The target, a putative restriction endonuclease domain-containing protein from Dyadobacter: MLGNAQTALQEWDLTQIINGKEITSPSPKIYHQKISRKLQRLLEQYVEKHDLGEIYNAPLDVILEENVNRLQPDLIFVSHANRDIIQDWLRGVPDLLVEIVSKSTFQLDTKEKKEIYEKYGVKEYWIVFPEFKKIEVYQLTKNGYILFNAATGTENLKSNMLAGLTFPASIIFE

The starting design, a 74-residue helical minibinder: SKAAIFRRAKRIYRKMKAKGLSSSEDFIKEVEQDLAEFADEPDANLDPDELNELYFSVMQILELGEEGAKELLQ

Structure prediction before any mutation:
Amino acid sequence: MLGNAQTALQEWDLTQIINGKEITSPSPKIYHQKISRKLQRLLEQYVEKHDLGEIYNAPLDVILEENVNRLQPDLIFVSHANRDIIQDWLRGVPDLLVEIVSKSTFQLDTKEKKEIYEKYGVKEYWIVFPEFKKIEVYQLTKNGYILFNAATGTENLKSNMLAGLTFPASIIFE
Amino acid sequence: SKAAIFRRAKRIYRKMKAKGLSSSEDFIKEVEQDLAEFADEPDANLDPDELNELYFSVMQILELGEEGAKELLQ
């Protein structure tokens, strides 16, 4: 009885491991959820239309390195060429990741996770800033991440990896 | 205090503006430089929540300007 409850709780482990350290973040607020759903629909529609791969959303473990870096990004794209990482969880390096920032996770998403994703080779990283209605898109190069595109308001977001995907930044913040 | 964090944020913003910097990558770098340069100031040590508040305040000033962000401080 108690053993069964303990086992169930361990199977629903929603903590992240960031450079060997366990991190627990607050659950997302409604605005974060609304942005995530709108962005997920835009990504899914494009990826499905062009048969590019698969989109996943948190909560879901991305295991970059066992017991060192286990993360739960808000949105995840895995190309068909990279489909071998799709297992019970994602075990390997996804092609594109999205983090939607809150005040409490600002440094984590803009610095610590960005450095980790760069180190392990995530080719494109989006940072979404709800309070500032802004999206930054980072592209991995041989010299590390560069800012590929930043968009706010009526400016169009563009992706290097999803080359035909474009939309005004404002539509996900409405 | 929020006021002390806001004054530090203004210093960082003005340095970024003078250099023509605006990306979150640039601003993270400038915050780290400021923390190192002014490590001996009173209230120099920031806990994680205060550090997130500092990053957030610099971003607010970048988006709203100094006067707009100051009004939010109350």
């Amino acid at each position: 009885m108690l053993g069964n409850a303990q086992t169930a709780l361990q199977e629903w482990d929603l903590t992240q491991i960031i450079n060997g350290k366990e991190i627990t973040s607050p659950s997302p607020k409604i605005y974060h959820q609304k942005i995530s759903r709108k962005l997920q629909r835009l990504l899914e529609q494009y990826v499905e239309k062009h048969d590019l791969g698969e989109i996943y959303n948190a909560p879901l473990d991305v295991i970059l390195e066992e017991n060192v870096n286990r993360l739960q990004p808000d949105l995840i794209f895995v190309s068909h060429a990279n489909r071998d990482i799709i297992q019970d969880w994602l075990r390997g390096v996804p092609d594109l990741l999205v983090e939607i920032v809150s005040k409490s996770t600002f440094q984590l998403d803009t610095k610590e996770k960005k450095e980790i994703y760069e180190k392990y080779g995530v080719k494109e990283y989006w940072i979404v800033f709800p309070e500032f209605k802004k999206i930054e898109v980072y592209q991995l190069t041989k010299n590390g991440y560069i800012l590929f595109n930043a968009a706010t308001g009526t400016e169009n977001l563009k992706s290097n990896m999803l080359a035909g995907l474009t939309f005004p930044a404002s539509i996900i913040f409405e | 205090s929020k006021a002390a964090i806001f004054r530090r944020a203004k210093r960082i913003y003005r340095k970024m503006k003078a250099k023509g910097l605006s990306s979150s990558e640039d601003f993270i770098k400038e915050v780290e430089q400021d923390l190192a340069e002014f490590a001996d100031e009173p209230d120099a040590n920031l806990d994680p929540d205060e550090l997130n508040e500092l990053y957030f305040s610099v971003m607010q000033i970048l988006e709203l300007g100094e006067e707009g962000a100051k009004e939010l401080l109350q």

The site on the target centred on three phenylalanines: F106 and F132 in helices, and F129 on a strand. Around them lay a polar rim rich in lysine. A loop carrying K103 and S104 led into a helix bearing Q107, T110, K111 and K114, while E131 sat beside F132 and a strand presented K134, E136 and Y138.

The starting binder met this surface with its second and third helices. From helix 2, S24 hydrogen-bonded to the target's E136 and Y138, and E25 formed a salt bridge with K114. From helix 3, Y55, F56 and M59 lay across the aromatic patch. All structures and binding outcomes described here were computed, not measured.

Each trial made one mutation in the reference, meaning the best design up to that point. Trial 1, S22->R, left predicted affinity about where it was. The serine, in a binder loop just ahead of helix 2, had only grazed the target's K134. With arginine there, a backbone hydrogen bond to that lysine appeared, along with a salt bridge from the binder's E63 to the same residue. The extra contacts brought no clear benefit, and the starting design remained the reference.

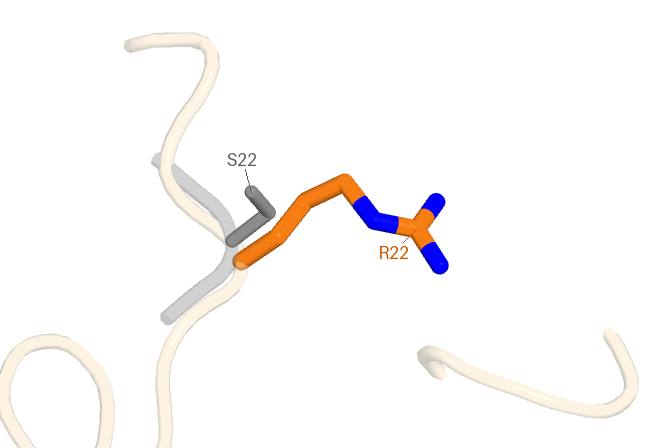
S22->R, with the old side chain in gray and the new one in orange; target residues, blue in these close-ups, are too distant to appear here. In every panel, a dashed line is a polar contact in that particular model; the discussion ignores those that don't recur across predictions.

In trial 2, I28->V increased predicted affinity. The isoleucine on helix 2 had rested against the target's T110 and K111, and valine, one carbon smaller, kept both partners. Elsewhere, the binder's N52, E53 and Y55 picked up contacts with S104, K103 and K111 respectively, while its S24 lost a backbone hydrogen bond to E136 and its E32 lost a salt bridge to K111. The smaller side chain may have let helix 3 settle more snugly. V28 was carried forward.

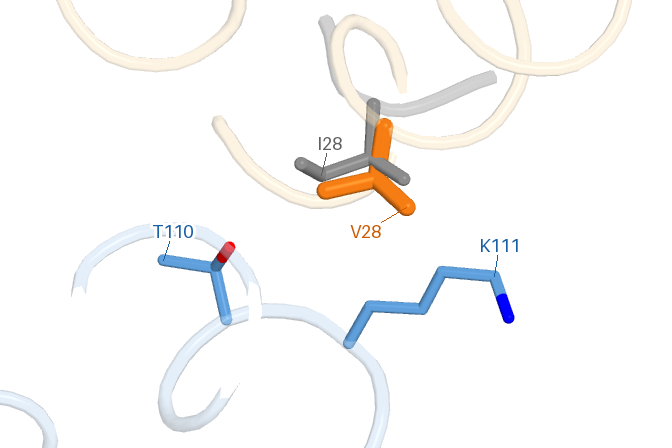
I28->V beside the target's T110 and K111.

Trial 3, Q60->A, was also predicted to strengthen binding. Glutamine and alanine both touched the target's F132 from helix 3, but after the mutation the binder's L64 reached that ring too, while E53 eased away from the target's K103. A plausible reading is that a methyl group suited this greasy spot better than a long polar amide and left room for the leucine. A60 joined the reference.

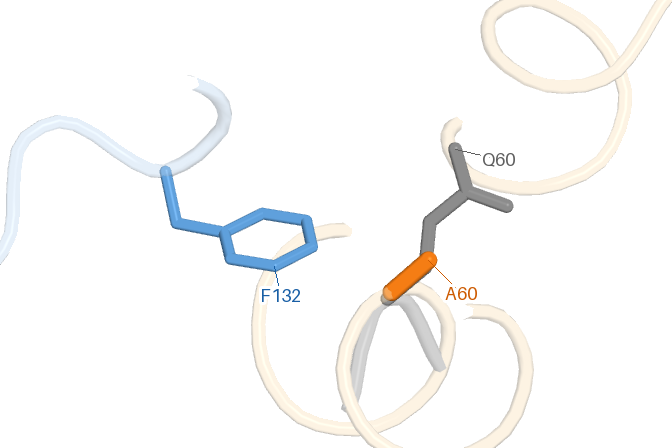
Q60->A next to the target's F132.

With S23->N in trial 4, predicted affinity hardly moved. Neither residue made a lasting contact with the target from this binder loop, so exchanging one small polar side chain for another presumably had little to act on. The reference kept S23.

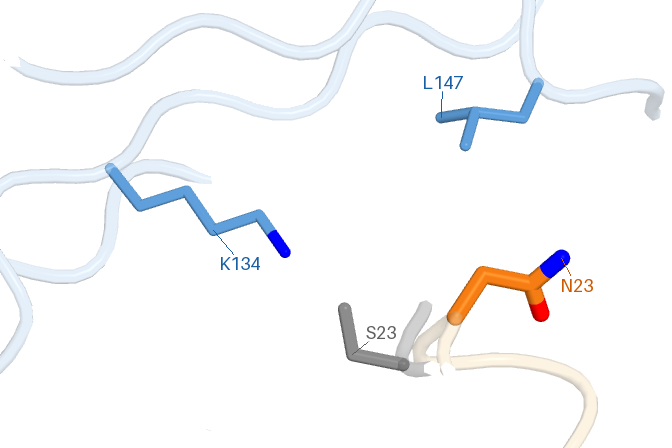
S23->N, shown with the target's K134 and L147.

Trial 5 introduced N52->E, and predicted affinity decreased sharply. The asparagine on helix 3 had nestled against the target's S104 and hydrogen-bonded to the backbone of S104, F106 and Q107, where the loop turns into a helix. Glutamate kept the bonds to F106 and Q107 but lost its hold on S104 and leaned on Q107 instead. The binder's F27 also lost touch with T110. Glutamate is longer than asparagine and its side chain cannot donate a hydrogen bond, and either difference could have spoiled the fit. The mutation was dropped.

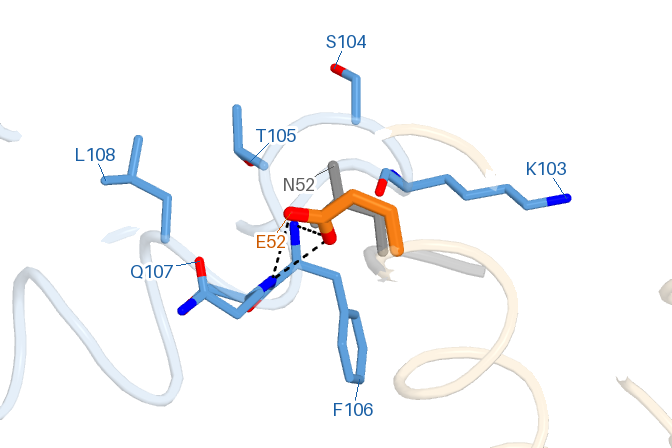
N52->E against the target stretch from K103 to L108.

N52->D, in trial 6, was predicted to leave binding essentially unchanged. Aspartate stayed against the target's S104, although of the backbone hydrogen bonds it kept only the one to Q107. Because aspartate has glutamate's charge and asparagine's length, the comparison suggests that glutamate's trouble came mostly from its extra reach. N52 stayed in the reference.

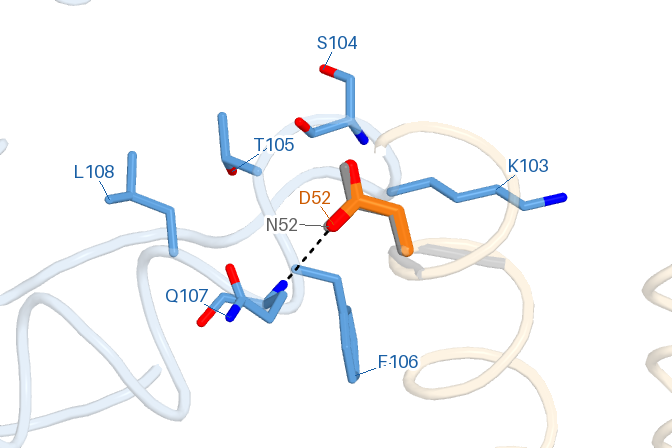
N52->D with target residues K103 to L108, including S104 and Q107.

In trial 7, N52->L was predicted to weaken binding. Leucine lay against the target's K103 and S104, but its hydrocarbon side chain could make none of the asparagine's hydrogen bonds. Taken together, the three substitutions implied that this position needed to be both short and polar. Leucine was not kept.

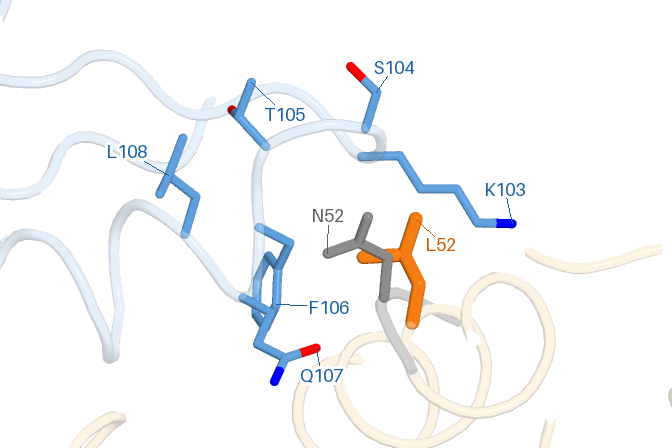
N52->L with the target's K103, S104 and their neighbours through L108.

Trial 8, F56->H, caused a large decrease in predicted affinity. The phenylalanine on helix 3 had been tucked among the target's K103, F106, E131 and F132. With histidine, the binder was modelled in a different pose, in which the new residue touched T110 and hydrogen-bonded to E136. The smaller, more polar ring probably could not anchor the original arrangement, and the reference retained F56.

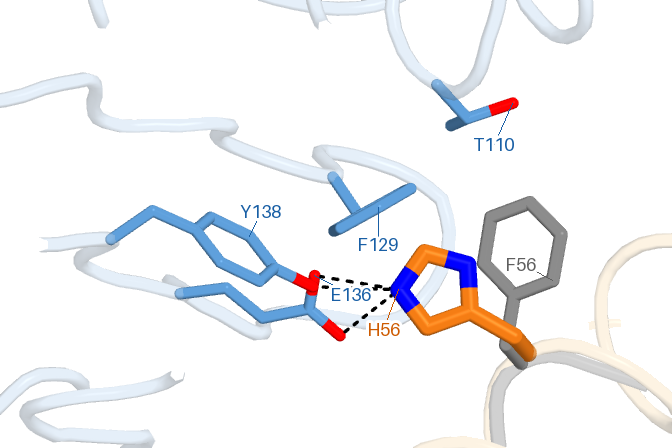
F56->H, with the old binder laid onto the new pose and the target's T110, F129, E136 and Y138 drawn.

Y55->G followed in trial 9, and predicted affinity increased. The tyrosine had lain against the target's F106 and Q107, whereas glycine only brushed F106. The gains came elsewhere in the binder: S22 made a backbone hydrogen bond to K134, S24 met T110, and E32 recovered its salt bridge with K111. Glycine usually destabilizes a helix, and removing an aromatic contact is often costly, so the bulky ring on helix 3 may have been holding the rest of the binder off the surface. G55 became part of the reference.

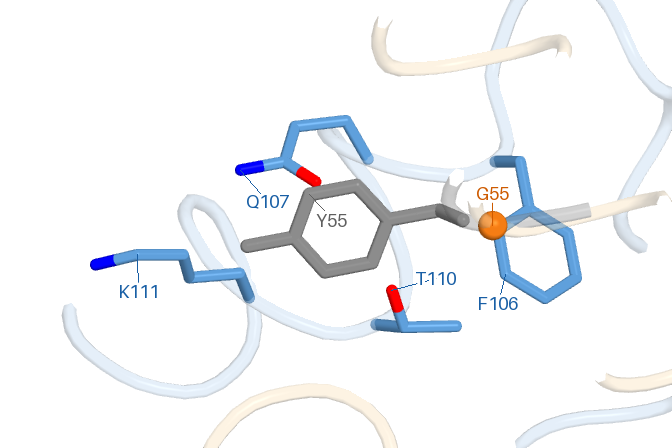
Y55->G facing the target's F106, Q107, T110 and K111.

In trial 10, F27->V was predicted to strengthen binding greatly. Both side chains reached from helix 2 to the target's F106, and no contacts were gained or lost elsewhere, so the contacts do not explain the result. A compact hydrophobic group may simply have fitted beside the target's ring with less crowding. V27 was carried forward.

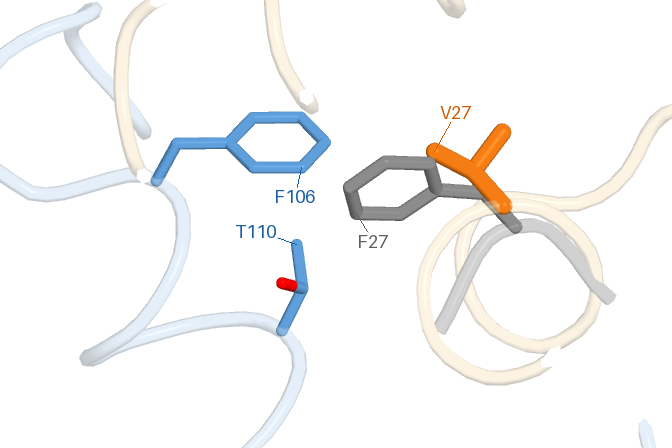
F27->V near the target's F106 and T110.

Trial 11, L51->N, made no appreciable difference to predicted affinity. The leucine on helix 3 had leaned on the target's Q107, which asparagine scarcely reached, and the binder's E32 gained closer contact with K111. The leucine's contribution appeared to be small or easily offset. The reference was left as it was.

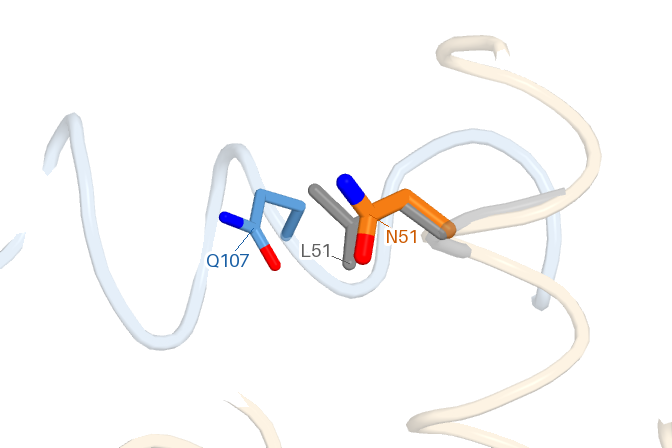
L51->N alongside the target's Q107.

With F56->D in trial 12, predicted affinity decreased. In the reference, the phenylalanine was enclosed by the target's S102, K103, F106, E131 and F132. Aspartate gave up that packing and put a negative charge near E131, and the binder's N52 and E53 sat less closely against S104 and K103. As with histidine, the likely cost was the loss of a large hydrophobic ring, here with charge repulsion as a possible further factor. F56 stayed.

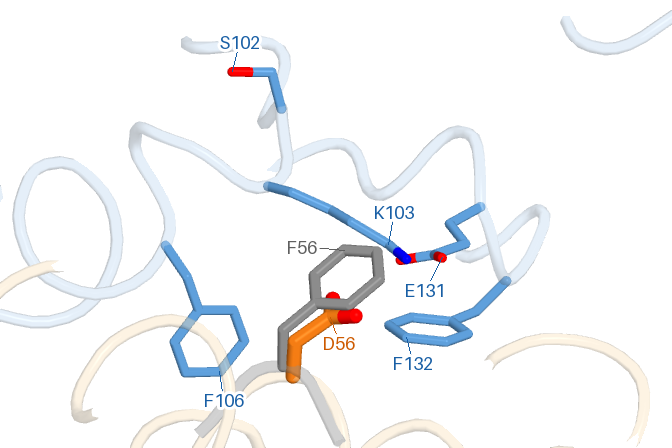
F56->D among the target's S102, K103, F106, E131 and F132.

E53->D, in trial 13, was predicted to neither strengthen nor weaken binding. The shorter acid on helix 3 preserved both the close contact and the salt bridge with the target's K103, which probably explains why it was tolerated. The binder's K2 no longer sat near that like-charged lysine, but this brought no evident gain. The reference kept E53.

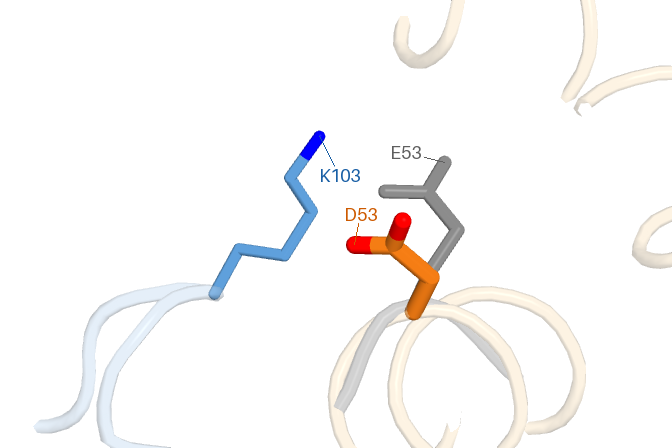
E53->D and the target's K103.

Trial 14 reversed a charge with E32->K, and predicted affinity held steady. The glutamate on helix 2 had formed a salt bridge with the target's K111, while lysine found no stable partner. Salt bridges at the edge of an interface often add little because water competes for both charges, and that may have been the case here. The mutation was not adopted.

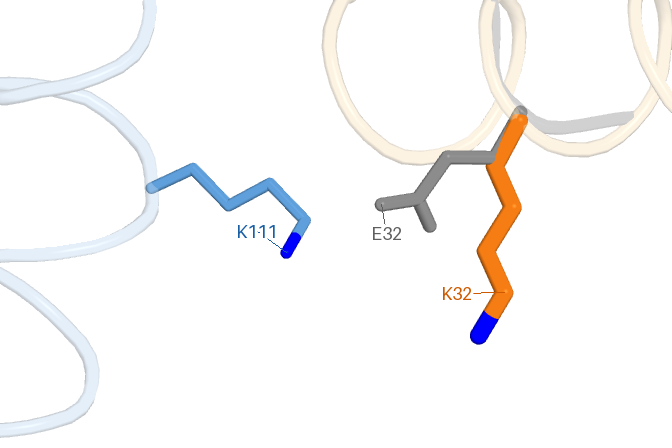
E32->K and the target's K111.

In trial 15, V28->T left predicted affinity much the same. Threonine has nearly the shape of valine, with a hydroxyl replacing a methyl. It kept the contact with the target's K111 and lost the one with T110, while the binder's E32 settled against K111. Considered alongside isoleucine, this suggested that size mattered more than strict hydrophobicity here. V28 remained.

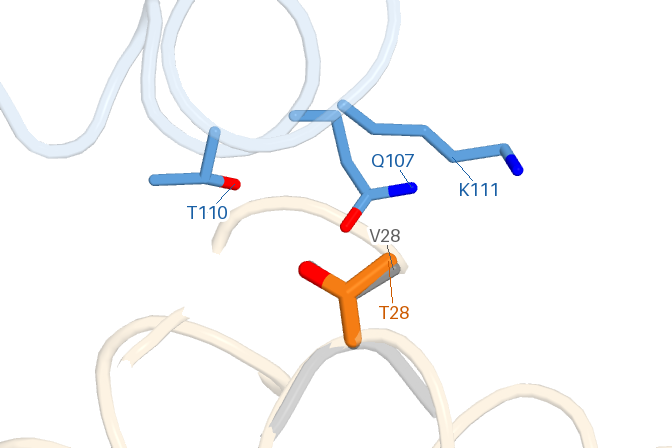
V28->T with the target's Q107, T110 and K111.

The best design overall was the one from trial 10, carrying F27->V + I28->V + Y55->G + Q60->A. It had a confidently modelled interface and was predicted to bind far more strongly than the start.

Its sequence: SKAAIFRRAKRIYRKMKAKGLSSSEDVVKEVEQDLAEFADEPDANLDPDELNELGFSVMAILELGEEGAKELLQ

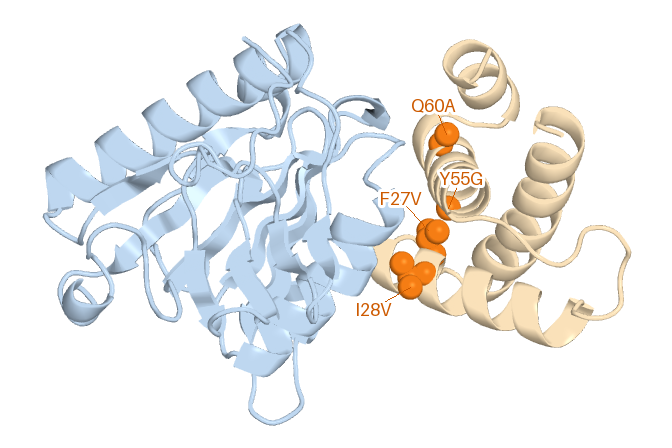
The whole final complex, with the target in pale blue, the binder in pale orange and the side chains that differ from the start as orange spheres.

For this target, the predictions favored a binder anchored by two positions on helix 3. Position 56 did best with phenylalanine seated against the target's F106 and F132, and position 52 with a short polar residue, asparagine or aspartate, bonding to the backbone around Q107. The binder's M59 on the aromatic patch, S24 at E136 and Y138, and E25 at K114 featured in both the starting and final interfaces, though no trial tested them.

Around those anchors, the predictions favored less bulk: valine at binder position 27, valine or threonine at 28, glycine at 55 and alanine at 60. Positions 22, 23, 32, 51 and 53 tolerated the substitution tried at each, and gaining or losing a salt bridge on the rim was a poor guide to predicted affinity. The choices to avoid were a polar or charged replacement for F56, a longer or nonpolar residue at 52, and large side chains at the surrounding positions where small ones fared better.